The target was an HPt domain-containing protein from Tepidimonas.

Target sequence: MTSPLINSANLDELLSLLGEEFRDIARLFVDQLQGELAGLRAARAAQDWTGLYRRAHALKGSSGNMGATALSESAARLERAAREGDLEGVEREMAAIEHLAPQTVQALQAGRYV

Starting minibinder sequence: SMTPEELKAEIRKIISHFKEKAKKRAEEVEESVAEGDPKQAAKNAIQLSLLHNAIQFLKDLLASV

All structures and effects described here are computed predictions, and none has been tested in an experiment.

The first variant, Q47K+N53K, changed two polar residues on the binder's second helix. Q47 had formed a hydrogen bond with target E13 and rested against target L17, while N53 had lain against target N65. Predicted affinity decreased sharply, and the binder could no longer be placed reliably on the target. Either lysine might have disrupted a polar contact, but the pair did not show which mattered. The starting design remained the parent, the best design so far and the basis for the next variant.

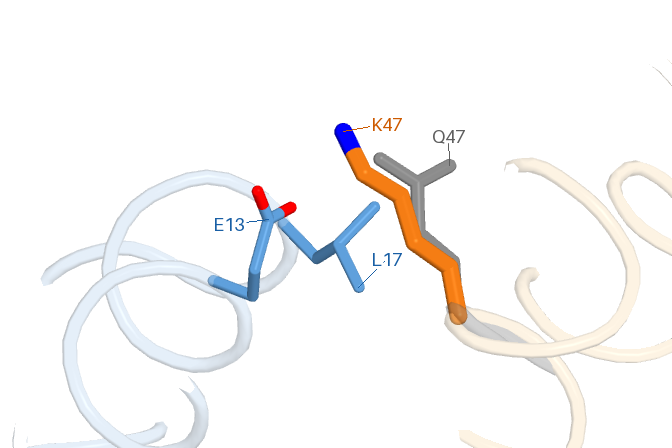
Q47K is overlaid on the parent's pose, with the old side chain in gray, the new one in orange, and target E13 and L17 in blue. Here and below, any dashes link polar atoms that lie close in one sampled model; the text follows the consensus of the predictions, so the two can differ.

L50S put a serine in place of a second-helix leucine that nestled against target N10, E13 and L14. The result was a large decrease in predicted affinity, with no dependable model of the complex. Serine is small and polar, so it probably could not cover the surface that leucine had buried.

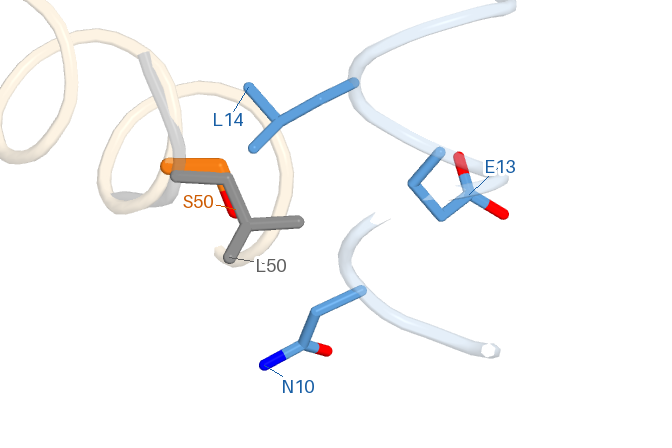
L50S is shown on the parent's pose, beside target N10, E13 and L14.

F18Y+Q47I altered both helices. On the first, F18 had packed against target L18, E21 and I25; on the second, Q47 had contacted target E13 and L17. Predicted affinity fell steeply, and the binding geometry became uncertain. Isoleucine cannot make glutamine's side-chain hydrogen bond, and tyrosine brings a polar group to a mostly greasy patch, so either mutation could have been responsible.

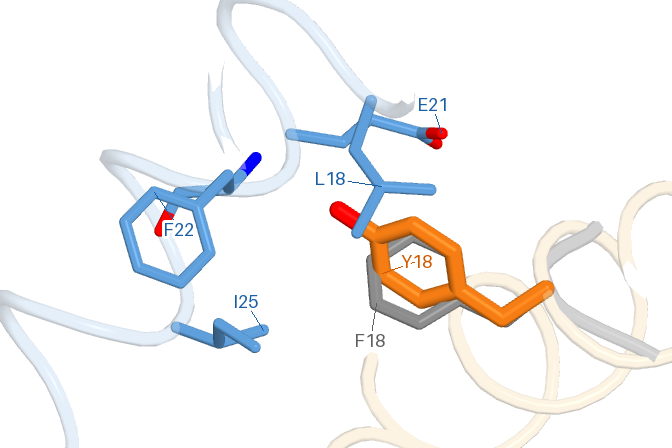
F18Y is superimposed on the parent's pose, near target L18, E21, F22 and I25.

Next came F18Y alone, which added a hydroxyl to the ring lying against target L18, E21 and I25. This was enough for a large decrease in predicted affinity, even with binder Q47 intact. No trustworthy pose emerged, but the hydroxyl may have lacked either room or a hydrogen-bonding partner. The effect of Q47I remained unknown.

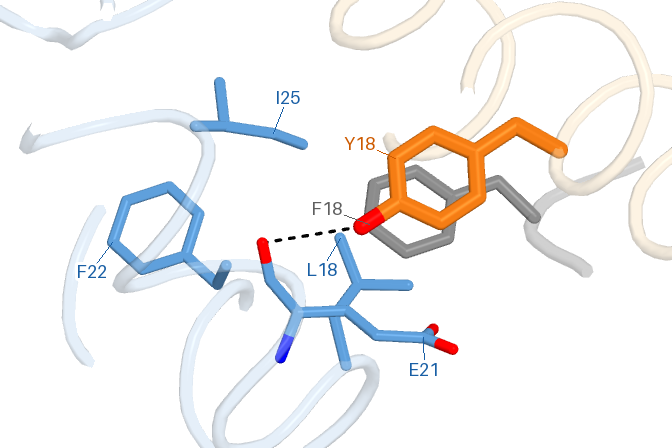
F18Y appears with target L18, E21, F22 and I25.

N53Y replaced the binder's small amide next to target N65 with an aromatic ring. Predicted affinity dropped far below the parent's, and the new contacts could not be assigned. Tyrosine may simply have been too bulky for a spot that accommodated asparagine.

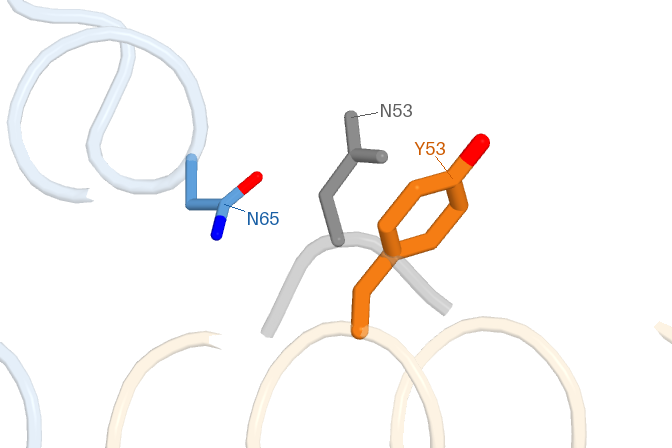
N53Y is shown next to target N65.

L7M+R25Q changed two first-helix residues at the fringe of the interface, where L7 grazed target L28 and R25 grazed target L17. Predicted affinity decreased. Both new side chains kept those marginal contacts, but binder H17 lost its packing against target E21. A subtle shift of the first helix could account for that, although it could not be traced to either mutation alone.

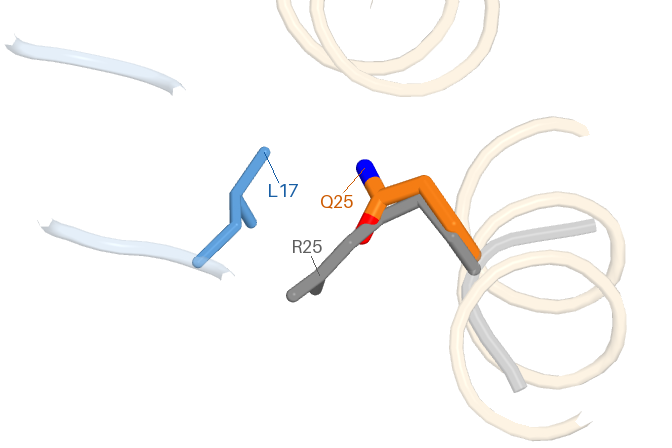
R25Q is drawn with target L17.

With L50F, the binder position facing target N10, E13 and L14 stayed hydrophobic but grew larger. A steep decrease in predicted affinity followed, and the binder had no well-defined placement. Taken with the serine result, this suggested that the site was sensitive to size and shape, since a flat, rigid ring fills space quite differently from a branched leucine.

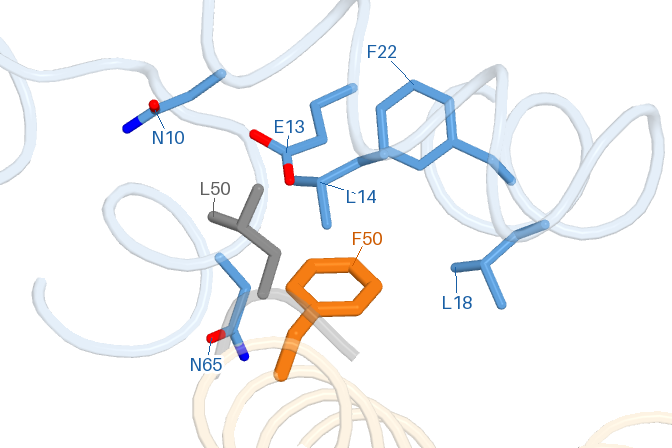
L50F is shown among target N10, E13, L14, L18, F22 and N65.

Q56S+F57Y mutated neighbors on the second helix. Q56 had only brushed target N65, whereas F57 had sat in a largely hydrophobic pocket formed by target I25, L28, F29, S62 and M66. Predicted affinity decreased greatly, leaving no reliable structure to inspect. Burying a hydroxyl in that pocket was a plausible cause, because a polar group pays a price for leaving water, but a contribution from Q56S could not be excluded.

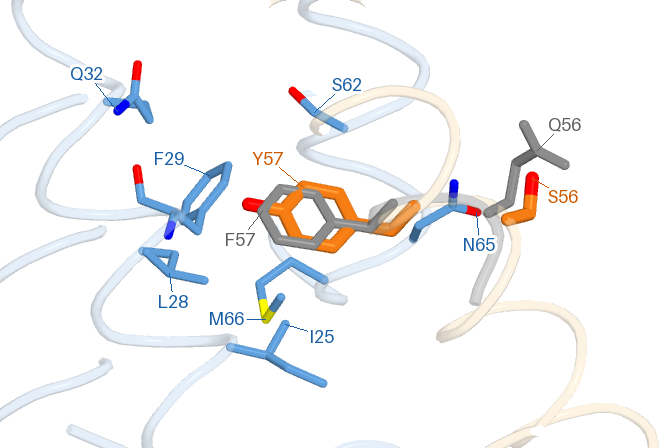
Q56S+F57Y is pictured with target I25, L28, F29, Q32, S62, N65 and M66.

R25K exchanged one positive side chain for another at a first-helix position in glancing contact with target L17. Predicted affinity increased. Lysine touched L17 just as lightly as arginine had, so the contacts did not explain the gain. The R25K variant became the parent.

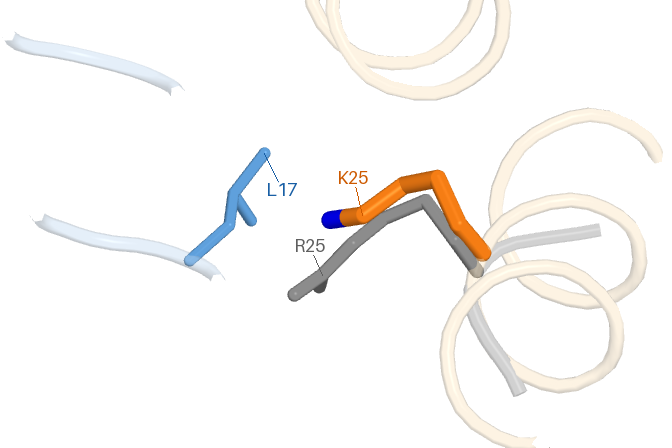
R25K appears beside target L17.

L50Y+L58M replaced two second-helix leucines, L50 against target N10, E13 and L14, and L58 against target I25. Relative to the new parent, predicted affinity was much lower, and the bound arrangement was unresolved. A poorly fitting ring at position 50 would agree with the L50F result, though the methionine's effect was not separated out.

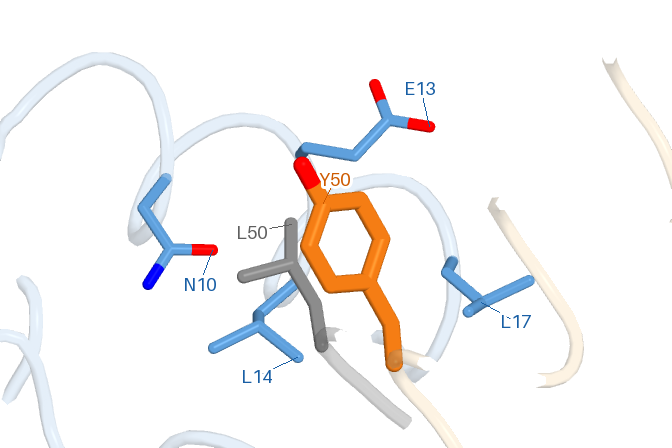
L50Y is displayed with target N10, E13, L14 and L17.

I11V trimmed one carbon from a first-helix residue that scarcely reached target L28. Predicted affinity was essentially unchanged. Valine made the same faint contact, suggesting that the extra carbon had contributed little, and the parent kept I11.

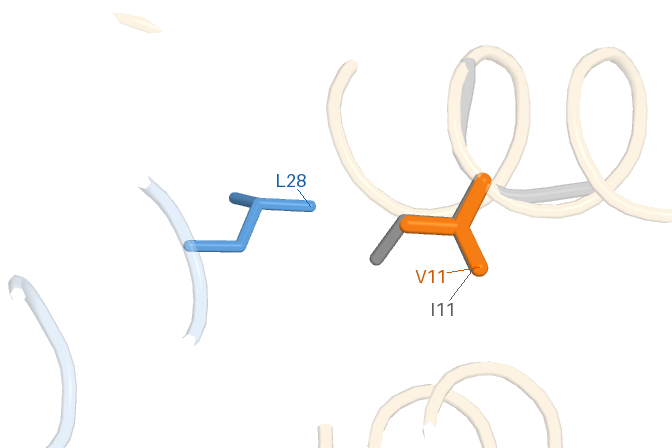
I11V is shown near target L28.

K21R+Q56H made one change in each helix. In the parent, K21 packed against target L18 and donated a hydrogen bond to the backbone of target L17, while Q56 skimmed target N65. Predicted affinity decreased sharply. Yet R21 kept both of lysine's interactions, H56 still skimmed N65, and binder L61 even gained a contact with target Q32. These contacts offered no explanation for the loss, and neither mutation was carried forward.

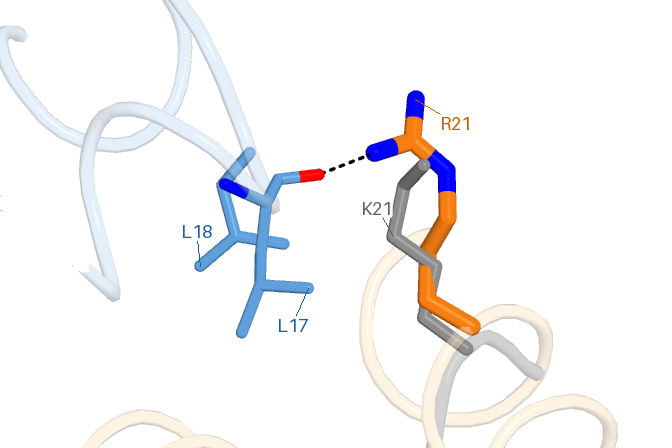
K21R is drawn alongside target L17 and L18.

L50S was then made in the parent carrying R25K, again removing the leucine that met target N10, E13 and L14. As before, the decrease in predicted affinity was large and no credible pose was found. The apparent need for leucine's nonpolar bulk held in both backgrounds.

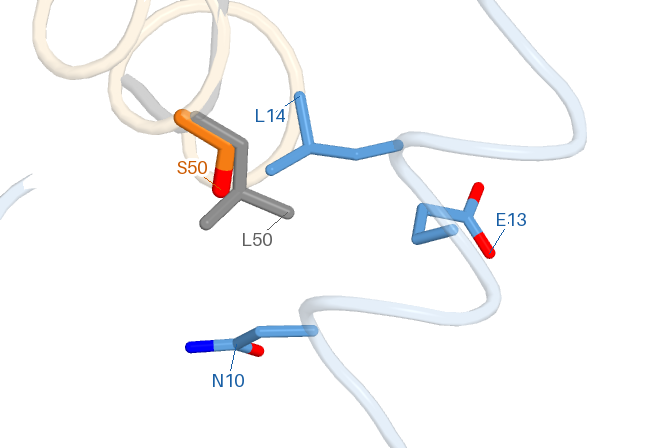
L50S is laid over the parent's pose, with target N10, E13 and L14.

Q47K, this time by itself, replaced the binder glutamine that hydrogen-bonded to target E13 and leaned on target L17. Predicted affinity fell heavily, and the binder's position became uncertain. A lysine near a glutamate looks like a recipe for a salt bridge, but the length and hydrogen-bonding geometry of the amide seemed to matter more than opposite charges. Q47K could thus have accounted for the first variant's loss, which left the effect of N53K open.

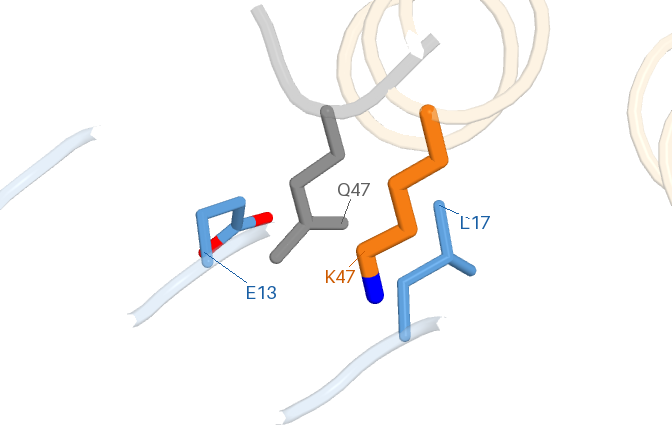
Q47K is shown with target E13 and L17.

Q47Y offered the same target residues, E13 and L17, an aromatic side chain in place of glutamine. It produced a large decrease in predicted affinity and no settled binding mode. Tyrosine can form hydrogen bonds too, but its hydroxyl sits at the far end of a rigid ring, and it probably could not reproduce glutamine's fit.

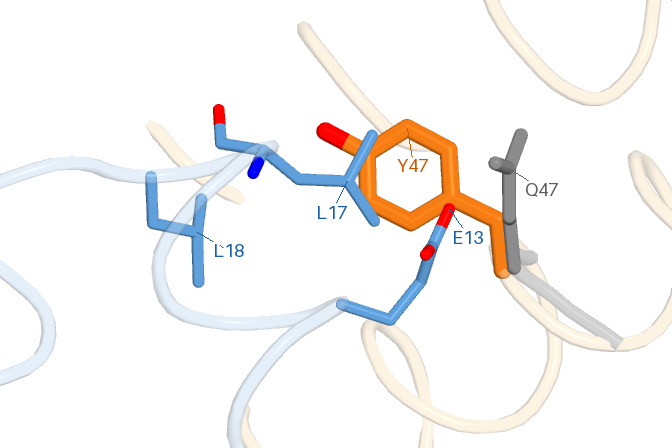
Q47Y is overlaid on the parent's pose, near target E13, L17 and L18.

F57L put a smaller hydrophobic residue where the binder's ring had contacted target I25, L28, F29, S62 and M66. Predicted affinity decreased by a wide margin. Leucine still reached I25, S62 and M66 but lost L28 and F29, and binder I14 also lost its packing against target I25. The pocket appeared to need the full ring, which may also have helped seat the first helix.

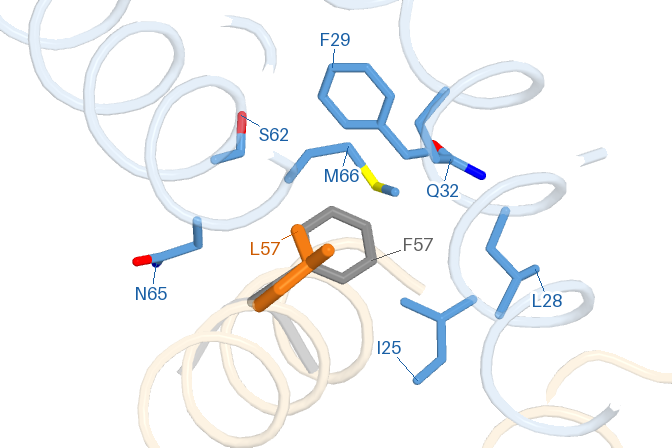
F57L appears among target I25, L28, F29, Q32, S62, N65 and M66.

E10Y+K21V replaced two charged residues on the first helix. E10 had made no consistent contact with the target, while K21 had touched target L18 and hydrogen-bonded to the backbone of target L17. The pair increased predicted affinity. Y10 packed against target D24 and formed a hydrogen bond with it, while V21 kept the L18 contact and gave up the backbone bond. The gain could have come from tyrosine's added reach, from a compact nonpolar partner for target L18, or from both. The two mutations joined R25K in the parent.

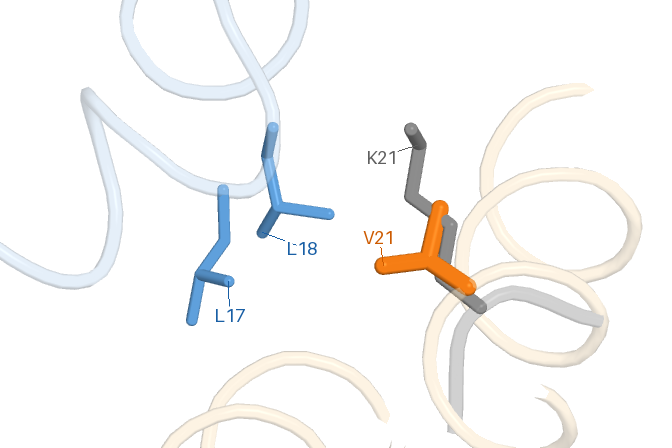
K21V is pictured beside target L17 and L18.

F18L swapped the first-helix ring that lay against target L18, E21 and I25 for a smaller, branched side chain. Predicted affinity rose. The binder's new L18 kept contact with target L18 and I25 but not E21, and several other contacts shifted. Binder I14 picked up target E21, binder L61 reached target Q32, and binder Y10 traded its hydrogen bond and packing with target D24 for a contact with target L28. Leucine may have let the helices settle more comfortably, which would also fit the loss seen with the larger, more polar tyrosine. This variant became the parent.

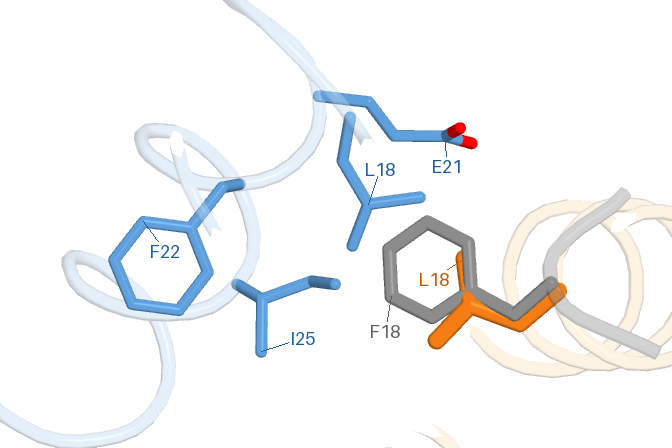
The binder's F18L is shown with target L18, E21, F22 and I25.

E31Q removed a negative charge from a first-helix position that had no lasting contact with the target. Predicted affinity stayed about level. Glutamine did not engage the target either, which probably explained the lack of effect, and the mutation was not kept.

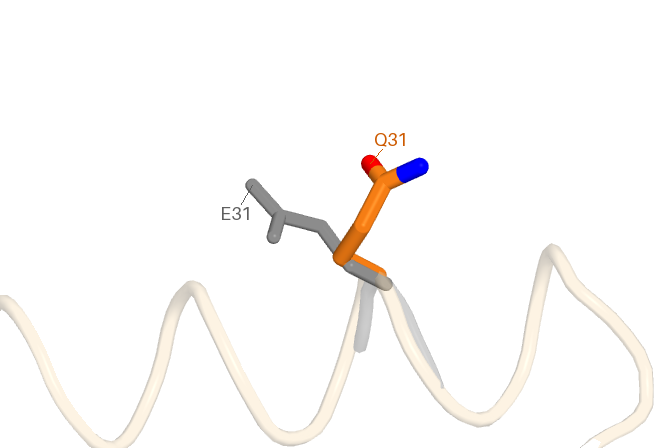
E31Q is shown with no target residue close enough to draw.

The best design overall was therefore E10Y+F18L+K21V+R25K, which had a confidently modelled interface and a far higher predicted affinity than the starting minibinder.

Final sequence: SMTPEELKAYIRKIISHLKEVAKKKAEEVEESVAEGDPKQAAKNAIQLSLLHNAIQFLKDLLASV

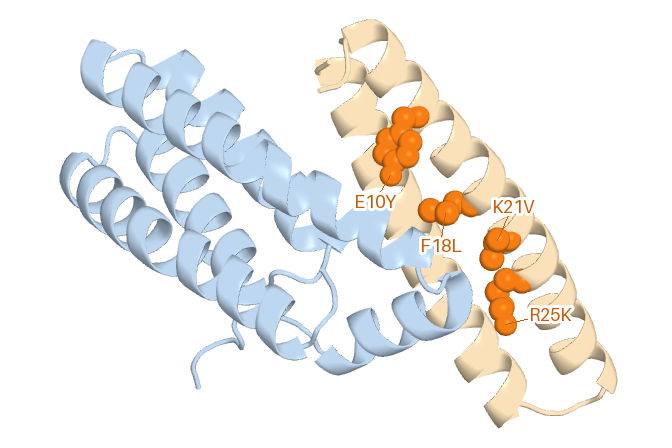
The whole final complex is shown with the target in pale blue, the binder in pale orange, and the side chains changed by E10Y+F18L+K21V+R25K as orange spheres.

Taken together, the predictions favored a binder that covered the target's hydrophobic helical surface with closely fitted side chains. On the binder's second helix, position 57 did best with phenylalanine, which in the final design contacted target I25, L28, F29, Q32, S62 and M66. Position 50 called for leucine against target N10, E13 and L14, and position 47 for glutamine, with its hydrogen bond to target E13. Asparagine at 53, beside target N65, was much preferred to tyrosine. Binder L51, L58 and L61 extended the nonpolar face over target L17, L18, I25 and L28, although none was mutated on its own.

On the first helix, the predictions favored leucine at 18, facing target L18 and I25. They also favored tyrosine at 10 and valine at 21, introduced only as a pair, and lysine over arginine at 25, for no evident structural reason. Binder I14 packed against target E21 and I25, and binder H17 hydrogen-bonded to target E21, but neither was varied.

The changes to avoid, by these predictions, were serine or an aromatic ring at binder position 50, lysine or tyrosine at 47, tyrosine at 18 or 53, and leucine at 57. Q56S+F57Y, K21R+Q56H and, less severely, L7M+R25Q were unfavorable as pairs. Hydrophobicity alone was a poor guide: the same phenylalanine-to-leucine swap increased predicted affinity at position 18 and sharply decreased it at 57, so the favored size depended on the particular patch of target each side chain faced.